The starting design is an antibody Fv set against the CBM2 domain of Exoglucanase A from Cellulomonas fimi.

Target sequence: QAATSGGCTVKYSASSWNTGFTGTVEVKNNGTAALNGWTLGFSFADGQKVSQGWSAEWSQSGTAVTAKNAPWNGTLAAGSSVSIGFNGTHNGTNTAPTAFTLNGVACTLG

Starting design: VH: QVQLVQSGAEVKKPGASVKVSCKASGYTFTDYFMHWVRQAPGQGLEWMGRINSDRGTTKYAPRLQDRVTMTRDTSTSTVYMELSSLRSEDTAVYYCAREKFYGDSGIDVWGQGTTVTVSS VL: DVVMTQSPLSLPVTLGQPASISCKSSQSLLYGFGNLLLNWFQQRPGQSPRRLIYKASDRDSGVPDRFSGSGSGTDFTLKISRVEAEDVGVYYCMQDYESSFTFGQGTRLEIK

Predicted complex (target, then binder):
């Protein structure tokens, strides 16, 4: 068990309008090994909802959001990134998520 | 049946304040913004501001932000709009109008309007 | 603020003939995938406004299919395929792209 286990960096941005937004998420594998299958997790603080997403299999339960790799992008090489996105809705407040996990491991914000 | 029922007409003198109510029924009050829009005689529609019926947070038109206050009471499903330091130019019909959270659909239902007349 | 400009401001129409109202925005109202953040309202004489169209082209419940909306980024049109006497009133476009809504000046439709 290496103490240098994989890490990850997540860059989240959103382009908002009145009650909707587009979210863009870039996930970088900072680990030393490729990931074969990945799941990004995060939570919304303001009751935002994912309505349609791309480049991942998006799901949401309450505040918790999961983006699982698509069939074609499940191998994320060490040092590589993947970009995914979604349309969402909000109620006038659209605070960015502050904590992300990749396969259950906390990511740093980029 | 969705309804927005507003309080009755008001006649005020310059310098006074007016408080108009808008009682909602037939839907989940806390899933919506409530907007206020006014219409001077023979004129178009002027957006005044909105309140988030759930959180109570507001956004006001810059021209009015010094004089307008919006509040809500979730226990009675009622929104209030208060306009202070009234001038003759504030003579108008005042409408409440709802906008659903999470929908990109804008305003869908309007109240019947409240006539406010400001005269010396 | 997004400025909304309607034309014409006055629209006399012969009963049974088509009518067309233009609305232009000072910036694009197209956001996300397919969101056109433009509403049309009808205000009959002595009444409050009523929503006709949202998302530029979606008819509200109970609105006759002779009303249609179309448009792209900054240019929008409301059409009435065959004007009826009950259509007399003022028509407004409104942007809901910003949370601070703005309206066009209104188009007064009258039967000539």
């Amino acid at each position: 068990q290496a103490a240098t286990s994989g890490g990850c960096t997540v860059k989240y941005s959103a382009s908002s309008w009145n009650t909707g937004f587009t979210g863009t998420v870039e996930v970088k594998n900072n680990g030393t090994a490729a990931l074969n299958g990945w799941t990004l997790g995060f939570s919304f603080a303001d009751g935002q909802k994912v309505s349609q997403g791309w480049s991942a299999e998006w799901s949401q339960s309450g505040t918790a959001v999961t983006a699982k790799n698509a069939p074609w992008n499940g191998t994320l090489a060490a040092g590589s990134s993947v970009s995914i996105g979604f349309n969402g809705t909000h109620n006038g407040t659209n605070t960015a998520p502050t904590a992300f996990t990749l396969n259950g491991v906390a990511c740093t914000l980029g | 049946q969705v309804q927005l029922v507003q309080s009755g007409a008001e006649v005020k003198k310059p310098g006074a304040s007016v408080k108009v109510s808008c009682k909602a029924s037939g839907y989940t009050f806390t899933d919506y913004f409530m907007h206020w829009v006014r219409q001077a005689p023979g004129q178009g529609l002027e957006w005044m501001g909105r309140i988030n019926s759930d959180r109570g947070t507001t956004k006001y038109a810059p021209r009015l932000q010094d004089r307008v206050t919006m509040t809500r009471d979730t226990s009675t499903s009622t929104v209030y709009m208060e306009l202070s330091s009234l001038r003759s130019e504030d003579t108008a019909v005042y409408y409440c109008a709802r906008e659903k959270f999470y929908g990109d659909s804008g305003i869908d239902v309007w109240g019947q309007g409240t006539t406010v007349t400001v005269s010396s | 603020d997004v400025v909304m400009t309607q034309s014409p401001l006055s629209l006399p129409v012969t009963l049974g003939q088509p009518a067309s109202i233009s609305c232009k925005s000072s910036q694009s109202l197209l956001y996300g995938f397919g969101n056109l953040l433009l509403n049309w309202f009808q205000q009959r004489p002595g009444q409050s406004p009523r929503r006709l169209i949202y998302k530029a082209s979606d008819r509200d419940s109970g609105v006759p299919d002779r009303f249609s909306g179309s448009g792209s980024g900054t240019d929008f049109t409301l059409k009435i395929s065959r004007v009826e006497a009950e259509d007399v009133g003022v028509y407004y476009c409104m942007q809901d792209y910003e949370s601070s809504f703005t309206f066009g000046q209104g188009t007064r439709l009258e039967i000539k």

Every structure and outcome here is a computed prediction of the interface, untested by experiment. Numbering is sequential along each chain, and residues without a heavy-chain or light-chain label belong to the target.

Light-chain Tyr31, Leu37 and Tyr97 gather around target Trp17, while heavy-chain Glu99 and Asp104 hydrogen-bond to the stretch from Trp17 to Thr19. Heavy-chain Phe33, Asn52, Phe101 and Tyr102 meet the loop residue Asn91, and heavy-chain Arg55 forms a salt bridge with Asp46.

Light-chain Phe33, in CDR-L1, rests against Trp54 and Asn87. Does p.Phe33Arg compromise recognition of the target?

Result: No, predicted recognition is about the same, and the start remains the running best. The arginine cannot be placed reliably, so contacts offer no explanation.

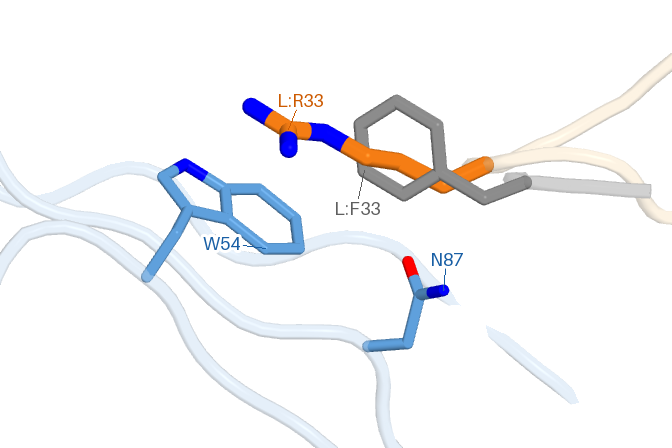
Light-chain p.Phe33Arg near Trp54 and Asn87, with the old side chain gray, the new one orange and target residues blue. The close-ups each come from a single predicted structure, whose polar contacts are dashed; the text counts only contacts that most of the models share.

Heavy-chain Gly103, in CDR-H3, only grazes Thr19. What's the verdict on p.Gly103Ser?

Result: Favourable: predicted binding improves, and this becomes the running best. Serine also just brushes Thr19, while heavy-chain Arg55 gains a hydrogen bond to Thr93. Being less flexible than glycine, serine may steady the loop.

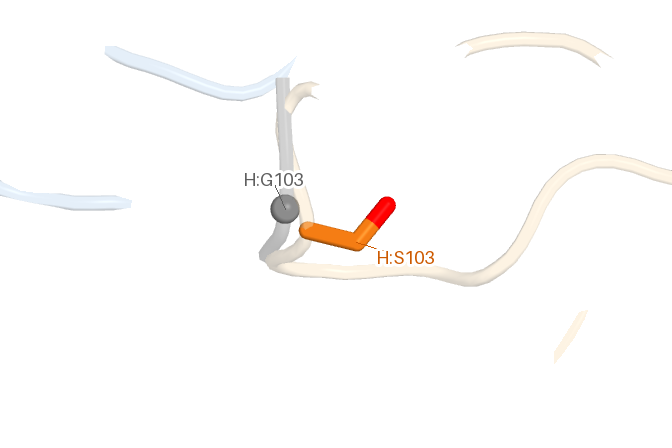
Heavy-chain p.Gly103Ser, with no target residue near enough to draw.

Heavy-chain Phe33, in CDR-H1, leans on Asn91, and heavy-chain Arg50, in CDR-H2, hydrogen-bonds to Asn18. Pick the word for binding with p.Phe33Leu and p.Arg50Leu together: stronger or weaker?

Result: Far weaker, by prediction, and the pair is dropped. Neither leucine has a dependable modelled position. Losing an aromatic face, a hydrogen-bond donor or both could be responsible.

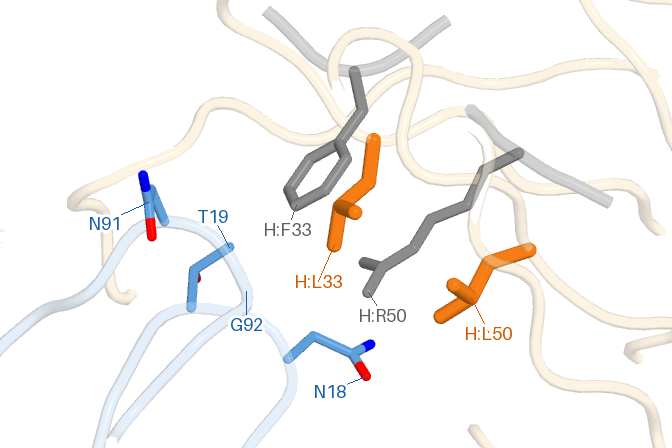
Heavy-chain p.Phe33Leu and p.Arg50Leu with target Asn18, Thr19, Asn91 and Gly92.

Heavy-chain Tyr102, in CDR-H3, lies against Gly47, Thr89, His90 and Asn91, bonding backbone to backbone with His90. In what direction, if any, would p.Tyr102Thr move binding?

Result: Downward, in the prediction, so tyrosine stays. The threonine's placement is uncertain, but its short, branched side chain may fit this surface poorly.

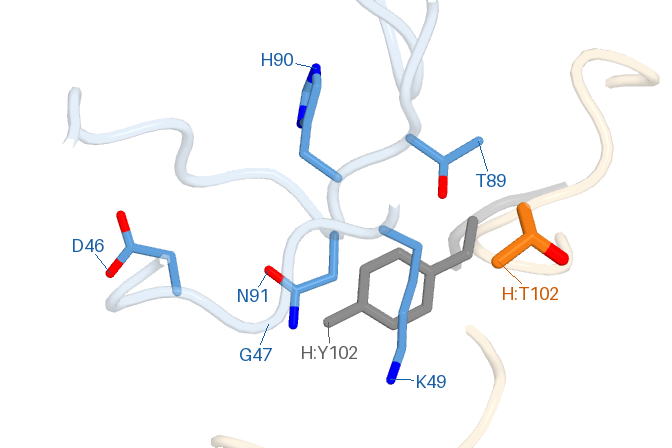
Heavy-chain p.Tyr102Thr beside target Gly47 and Thr89 to Asn91.

Light-chain Tyr97, in CDR-L3, packs against Trp17 and shares a backbone hydrogen bond with Asn18. Does p.Tyr97Phe compromise recognition?

Result: No, modelled recognition is essentially unaffected, and the running best stands. Phenylalanine keeps the Trp17 contact, suggesting the hydroxyl is dispensable. Hydrogen bonds to Asn18 lapse, perhaps offset by new contacts with Trp17 and Thr19.

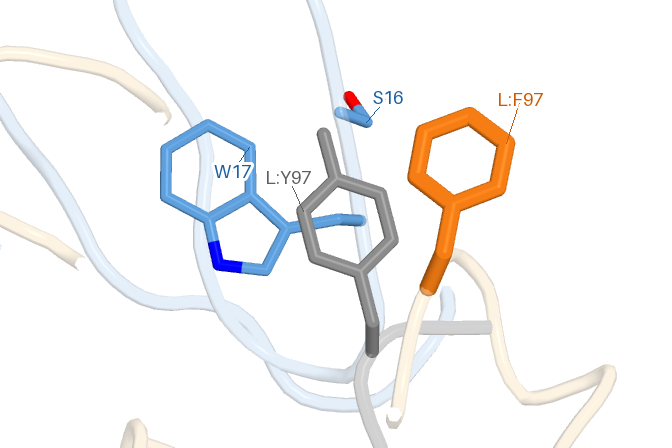
Light-chain p.Tyr97Phe with target Ser16 and Trp17.

In the running best, light-chain Phe33 touches Gln52 and Trp54. What's the verdict on p.Phe33His?

Result: Neutral. Predicted binding is about unchanged, and the mutation is left behind. Histidine keeps Trp54, and its backbone hydrogen-bonds to Asn87. With arginine also tolerated, this position seems permissive.

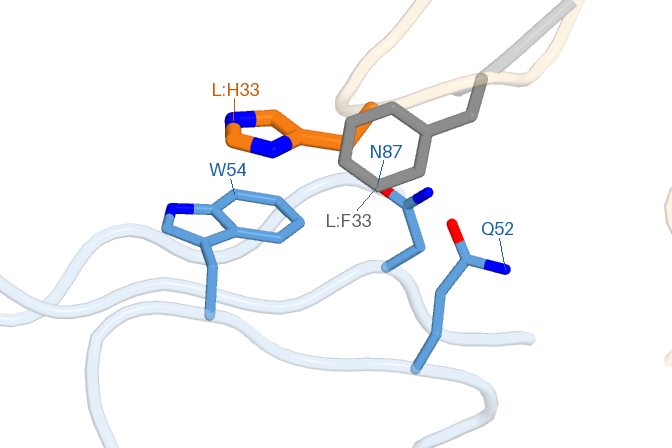
Light-chain p.Phe33His among target Gln52, Trp54 and Asn87.

Light-chain Phe101, in CDR-L3, sits against Asn18. Is the p.Phe101Leu variant's binding stronger or weaker?

Result: Neither; it is computed to be about equal, so phenylalanine stays. Leucine scarcely reaches Asn18, and heavy-chain Arg50 and Glu99 lose their hydrogen bonds there. New heavy-chain packing on Asn18 and Thr19 may compensate.

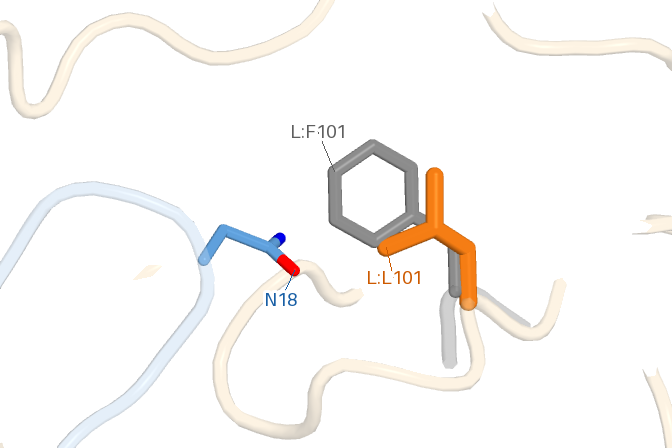
Light-chain p.Phe101Leu near target Asn18, with the old binder laid onto the new pose.

Consider again heavy-chain Tyr102, spread over Gly47 and Thr89 to Asn91. Which way, if any, would p.Tyr102Asn move binding?

Result: Slightly upward, by prediction, giving a new running best. Asparagine keeps the backbone bond with His90 and hydrogen-bonds to the Thr89 side chain and the Thr89 and His90 backbone. Its amide plausibly makes up in polar bonding what it gives up in packing.

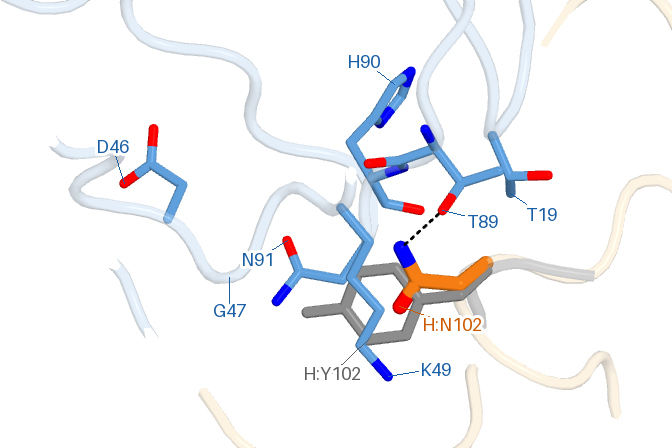
Heavy-chain p.Tyr102Asn facing target Gly47, Thr89, His90 and Asn91.

Light-chain Ser99, in CDR-L3, makes only glancing contact with Asn18. Does p.Ser99Asn compromise recognition?

Result: Yes, predicted recognition is compromised, and serine is kept. Asparagine likewise only skims Asn18, and the heavy chain even gains contacts with Trp17 and Thr19, so the contacts leave this loss unexplained.

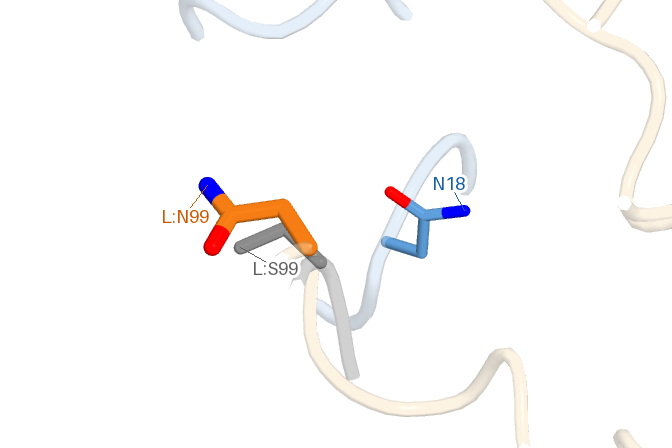
Light-chain p.Ser99Asn beside target Asn18.

Heavy-chain Asn102 bonds to Thr89 and His90, while light-chain Glu98, in CDR-L3, hardly meets Asn18. What's the verdict on heavy-chain p.Asn102Tyr with light-chain p.Glu98Ser?

Result: Unfavourable, with weaker predicted binding, and neither is kept. Tyrosine extends to Gly47, Lys49 and Asn91, and serine stays at the fringe of Asn18. Heavy-chain Asn52 loses its bond to Asn91 and heavy-chain Arg55 its salt bridge. Those losses may matter, but the cost cannot be assigned to either mutation alone.

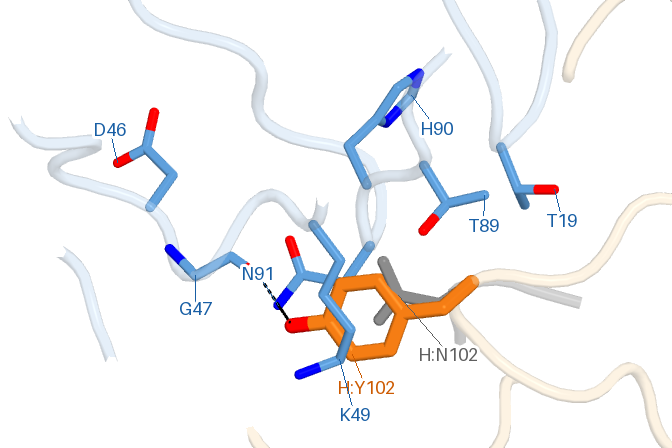
Heavy-chain p.Asn102Tyr with target Gly47, Lys49 and Thr89 to Asn91.

Light-chain Tyr97 still holds its ring against Trp17 and its backbone against Asn18. Choose a word for binding after p.Tyr97Asn: stronger or weaker?

Result: Probably weaker, though the prediction leaves some doubt, and tyrosine stays. Asparagine gives up Trp17 and only brushes Asn18. A small amide likely cannot replace a ring against the broad indole of tryptophan.

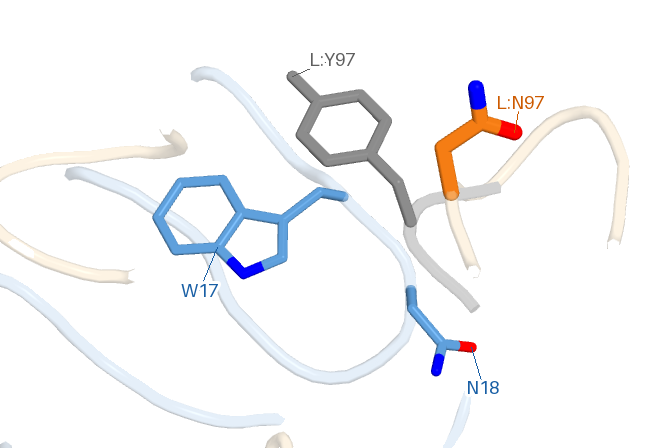
Light-chain p.Tyr97Asn with target Trp17 and Asn18.

Take the same light-chain Tyr97, with the same contacts. In what direction, if any, would p.Tyr97Trp move binding?

Result: No direction; expected binding stays roughly put, and the running best is unchanged. Tryptophan preserves both the Trp17 packing and the Asn18 backbone bond. Aromatic character seems to matter more here than the particular ring.

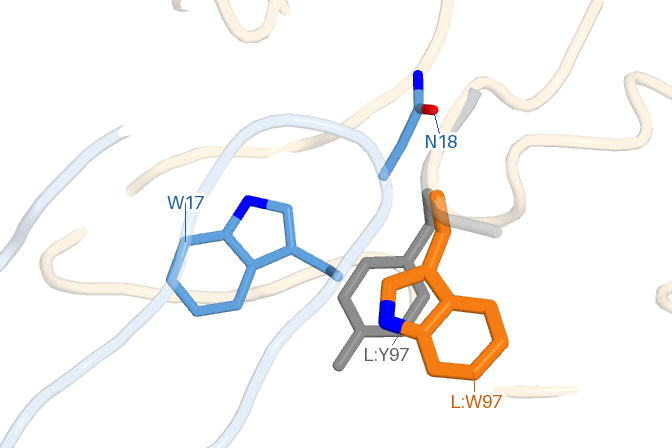
Light-chain p.Tyr97Trp beside target Trp17 and Asn18.

Heavy-chain Asn102 both packs against and hydrogen-bonds to Thr89 and His90. Does p.Asn102Phe compromise recognition?

Result: No, computed recognition is much the same, and asparagine remains. Phenylalanine keeps the His90 backbone bond and covers Gly47 and Thr89 to Asn91, apparently an even trade of polar bonds for packing.

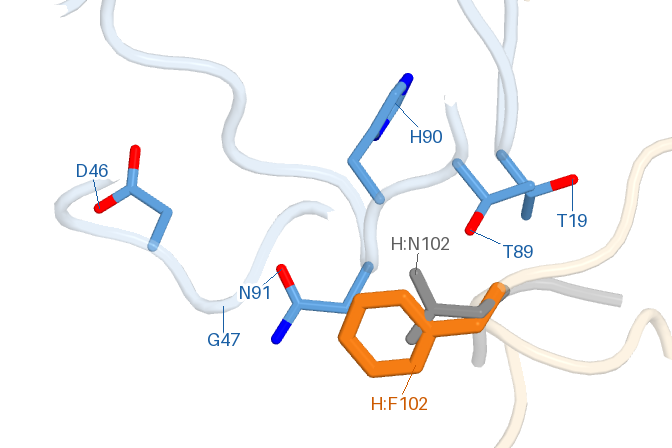
Heavy-chain p.Asn102Phe near target Gly47, Thr89, His90 and Asn91.

Heavy-chain Glu99, in CDR-H3, hydrogen-bonds to Asn18, and light-chain Tyr31, in CDR-L1, rests on Trp17. What's the verdict on heavy-chain p.Glu99Asn with light-chain p.Tyr31Asn?

Result: Favourable: predicted binding improves, and both enter the running best. Each asparagine keeps its predecessor's contact. Light-chain Phe33 now reaches Trp17, and the light-chain Gly32 backbone bonds to Asn87. Heavy-chain Asn102 gains a bond to Asn91 but loses those to the Thr89 and His90 backbone, and the Asp46 salt bridge goes. A smaller side chain may let CDR-L1 settle closer, though neither mutation is tested alone.

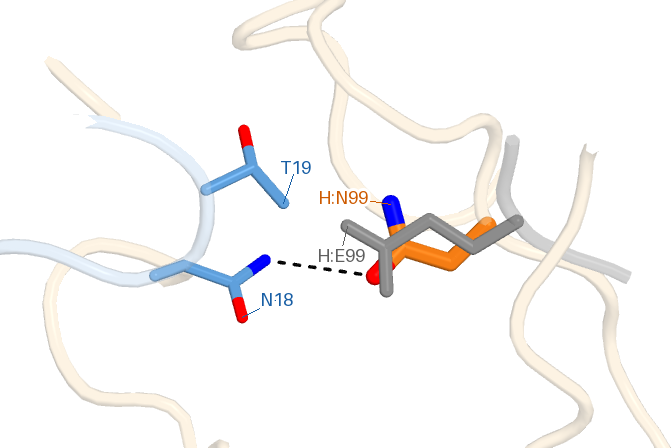
Heavy-chain p.Glu99Asn with target Asn18 and Thr19.

Heavy-chain Asn102 now touches Thr89 and hydrogen-bonds to it and Asn91. Pick the word for the p.Asn102Tyr variant's binding: stronger or weaker?

Result: Far stronger, by prediction, and it becomes the running best. Tyrosine lies across Lys49, Thr89, His90 and Asn91, hydrogen-bonds to Asn91 and the Gly47 backbone, and restores the His90 backbone bond. Similar contacts appear in the unfavourable pairing with light-chain p.Glu98Ser, so they cannot be the whole explanation. Context probably decides: asparagine has a slight edge while it bonds to the target's backbone, and here those bonds are already gone.

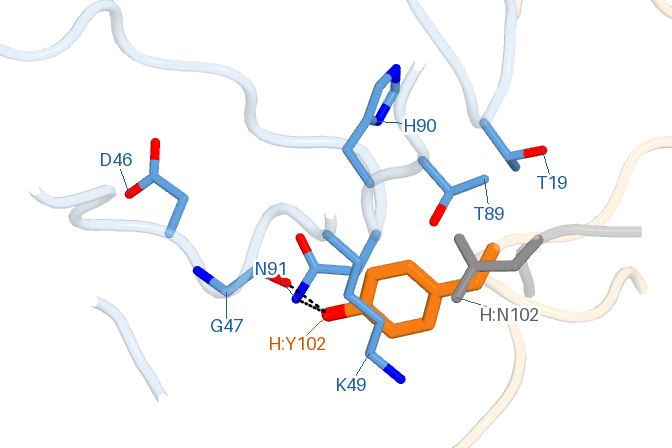
Heavy-chain p.Asn102Tyr among target Gly47, Lys49, Thr89, His90 and Asn91.

This variant is the best overall, with predicted binding far better than the start's. It carries heavy-chain p.Glu99Asn and p.Gly103Ser and light-chain p.Tyr31Asn, and its interface is modelled with confidence.

Final design: VH: QVQLVQSGAEVKKPGASVKVSCKASGYTFTDYFMHWVRQAPGQGLEWMGRINSDRGTTKYAPRLQDRVTMTRDTSTSTVYMELSSLRSEDTAVYYCARNKFYSDSGIDVWGQGTTVTVSS VL: DVVMTQSPLSLPVTLGQPASISCKSSQSLLNGFGNLLLNWFQQRPGQSPRRLIYKASDRDSGVPDRFSGSGSGTDFTLKISRVEAEDVGVYYCMQDYESSFTFGQGTRLEIK

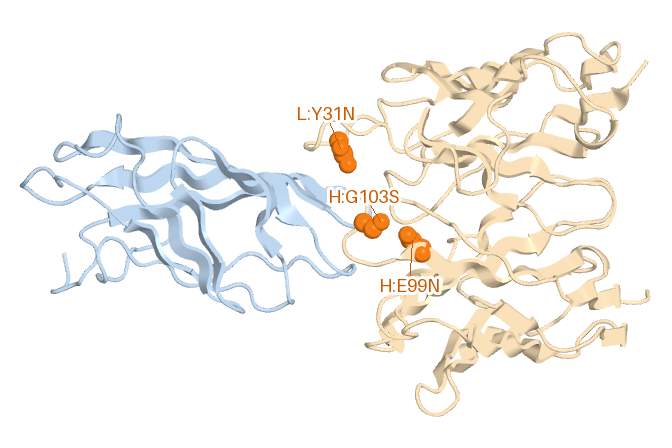
The whole final complex, target pale blue and binder pale orange, with side chains that differ from the start as orange spheres.

So what does this target want from a binder? Against Trp17, the predictions favour an aromatic ring at light-chain 97. Near Asn18 and Thr19, they favour serine over glycine at heavy-chain 103, and asparagine at heavy-chain 99 when paired with asparagine at light-chain 31, which touches Trp17. With those in place, they strongly prefer tyrosine to asparagine at heavy-chain 102, where it both packs and hydrogen-bonds across the surface formed by Gly47, Lys49 and Thr89 to Asn91.

They also favour keeping the ring of heavy-chain Phe33 on Asn91 and the donor of heavy-chain Arg50 on Asn18, at least over replacing both with leucine. Light-chain 33 and 101 tolerate the substitutions tried. The choices to avoid are threonine at heavy-chain 102, asparagine at light-chain 99 and probably at light-chain 97, and possibly serine at light-chain 98, which is never tested alone.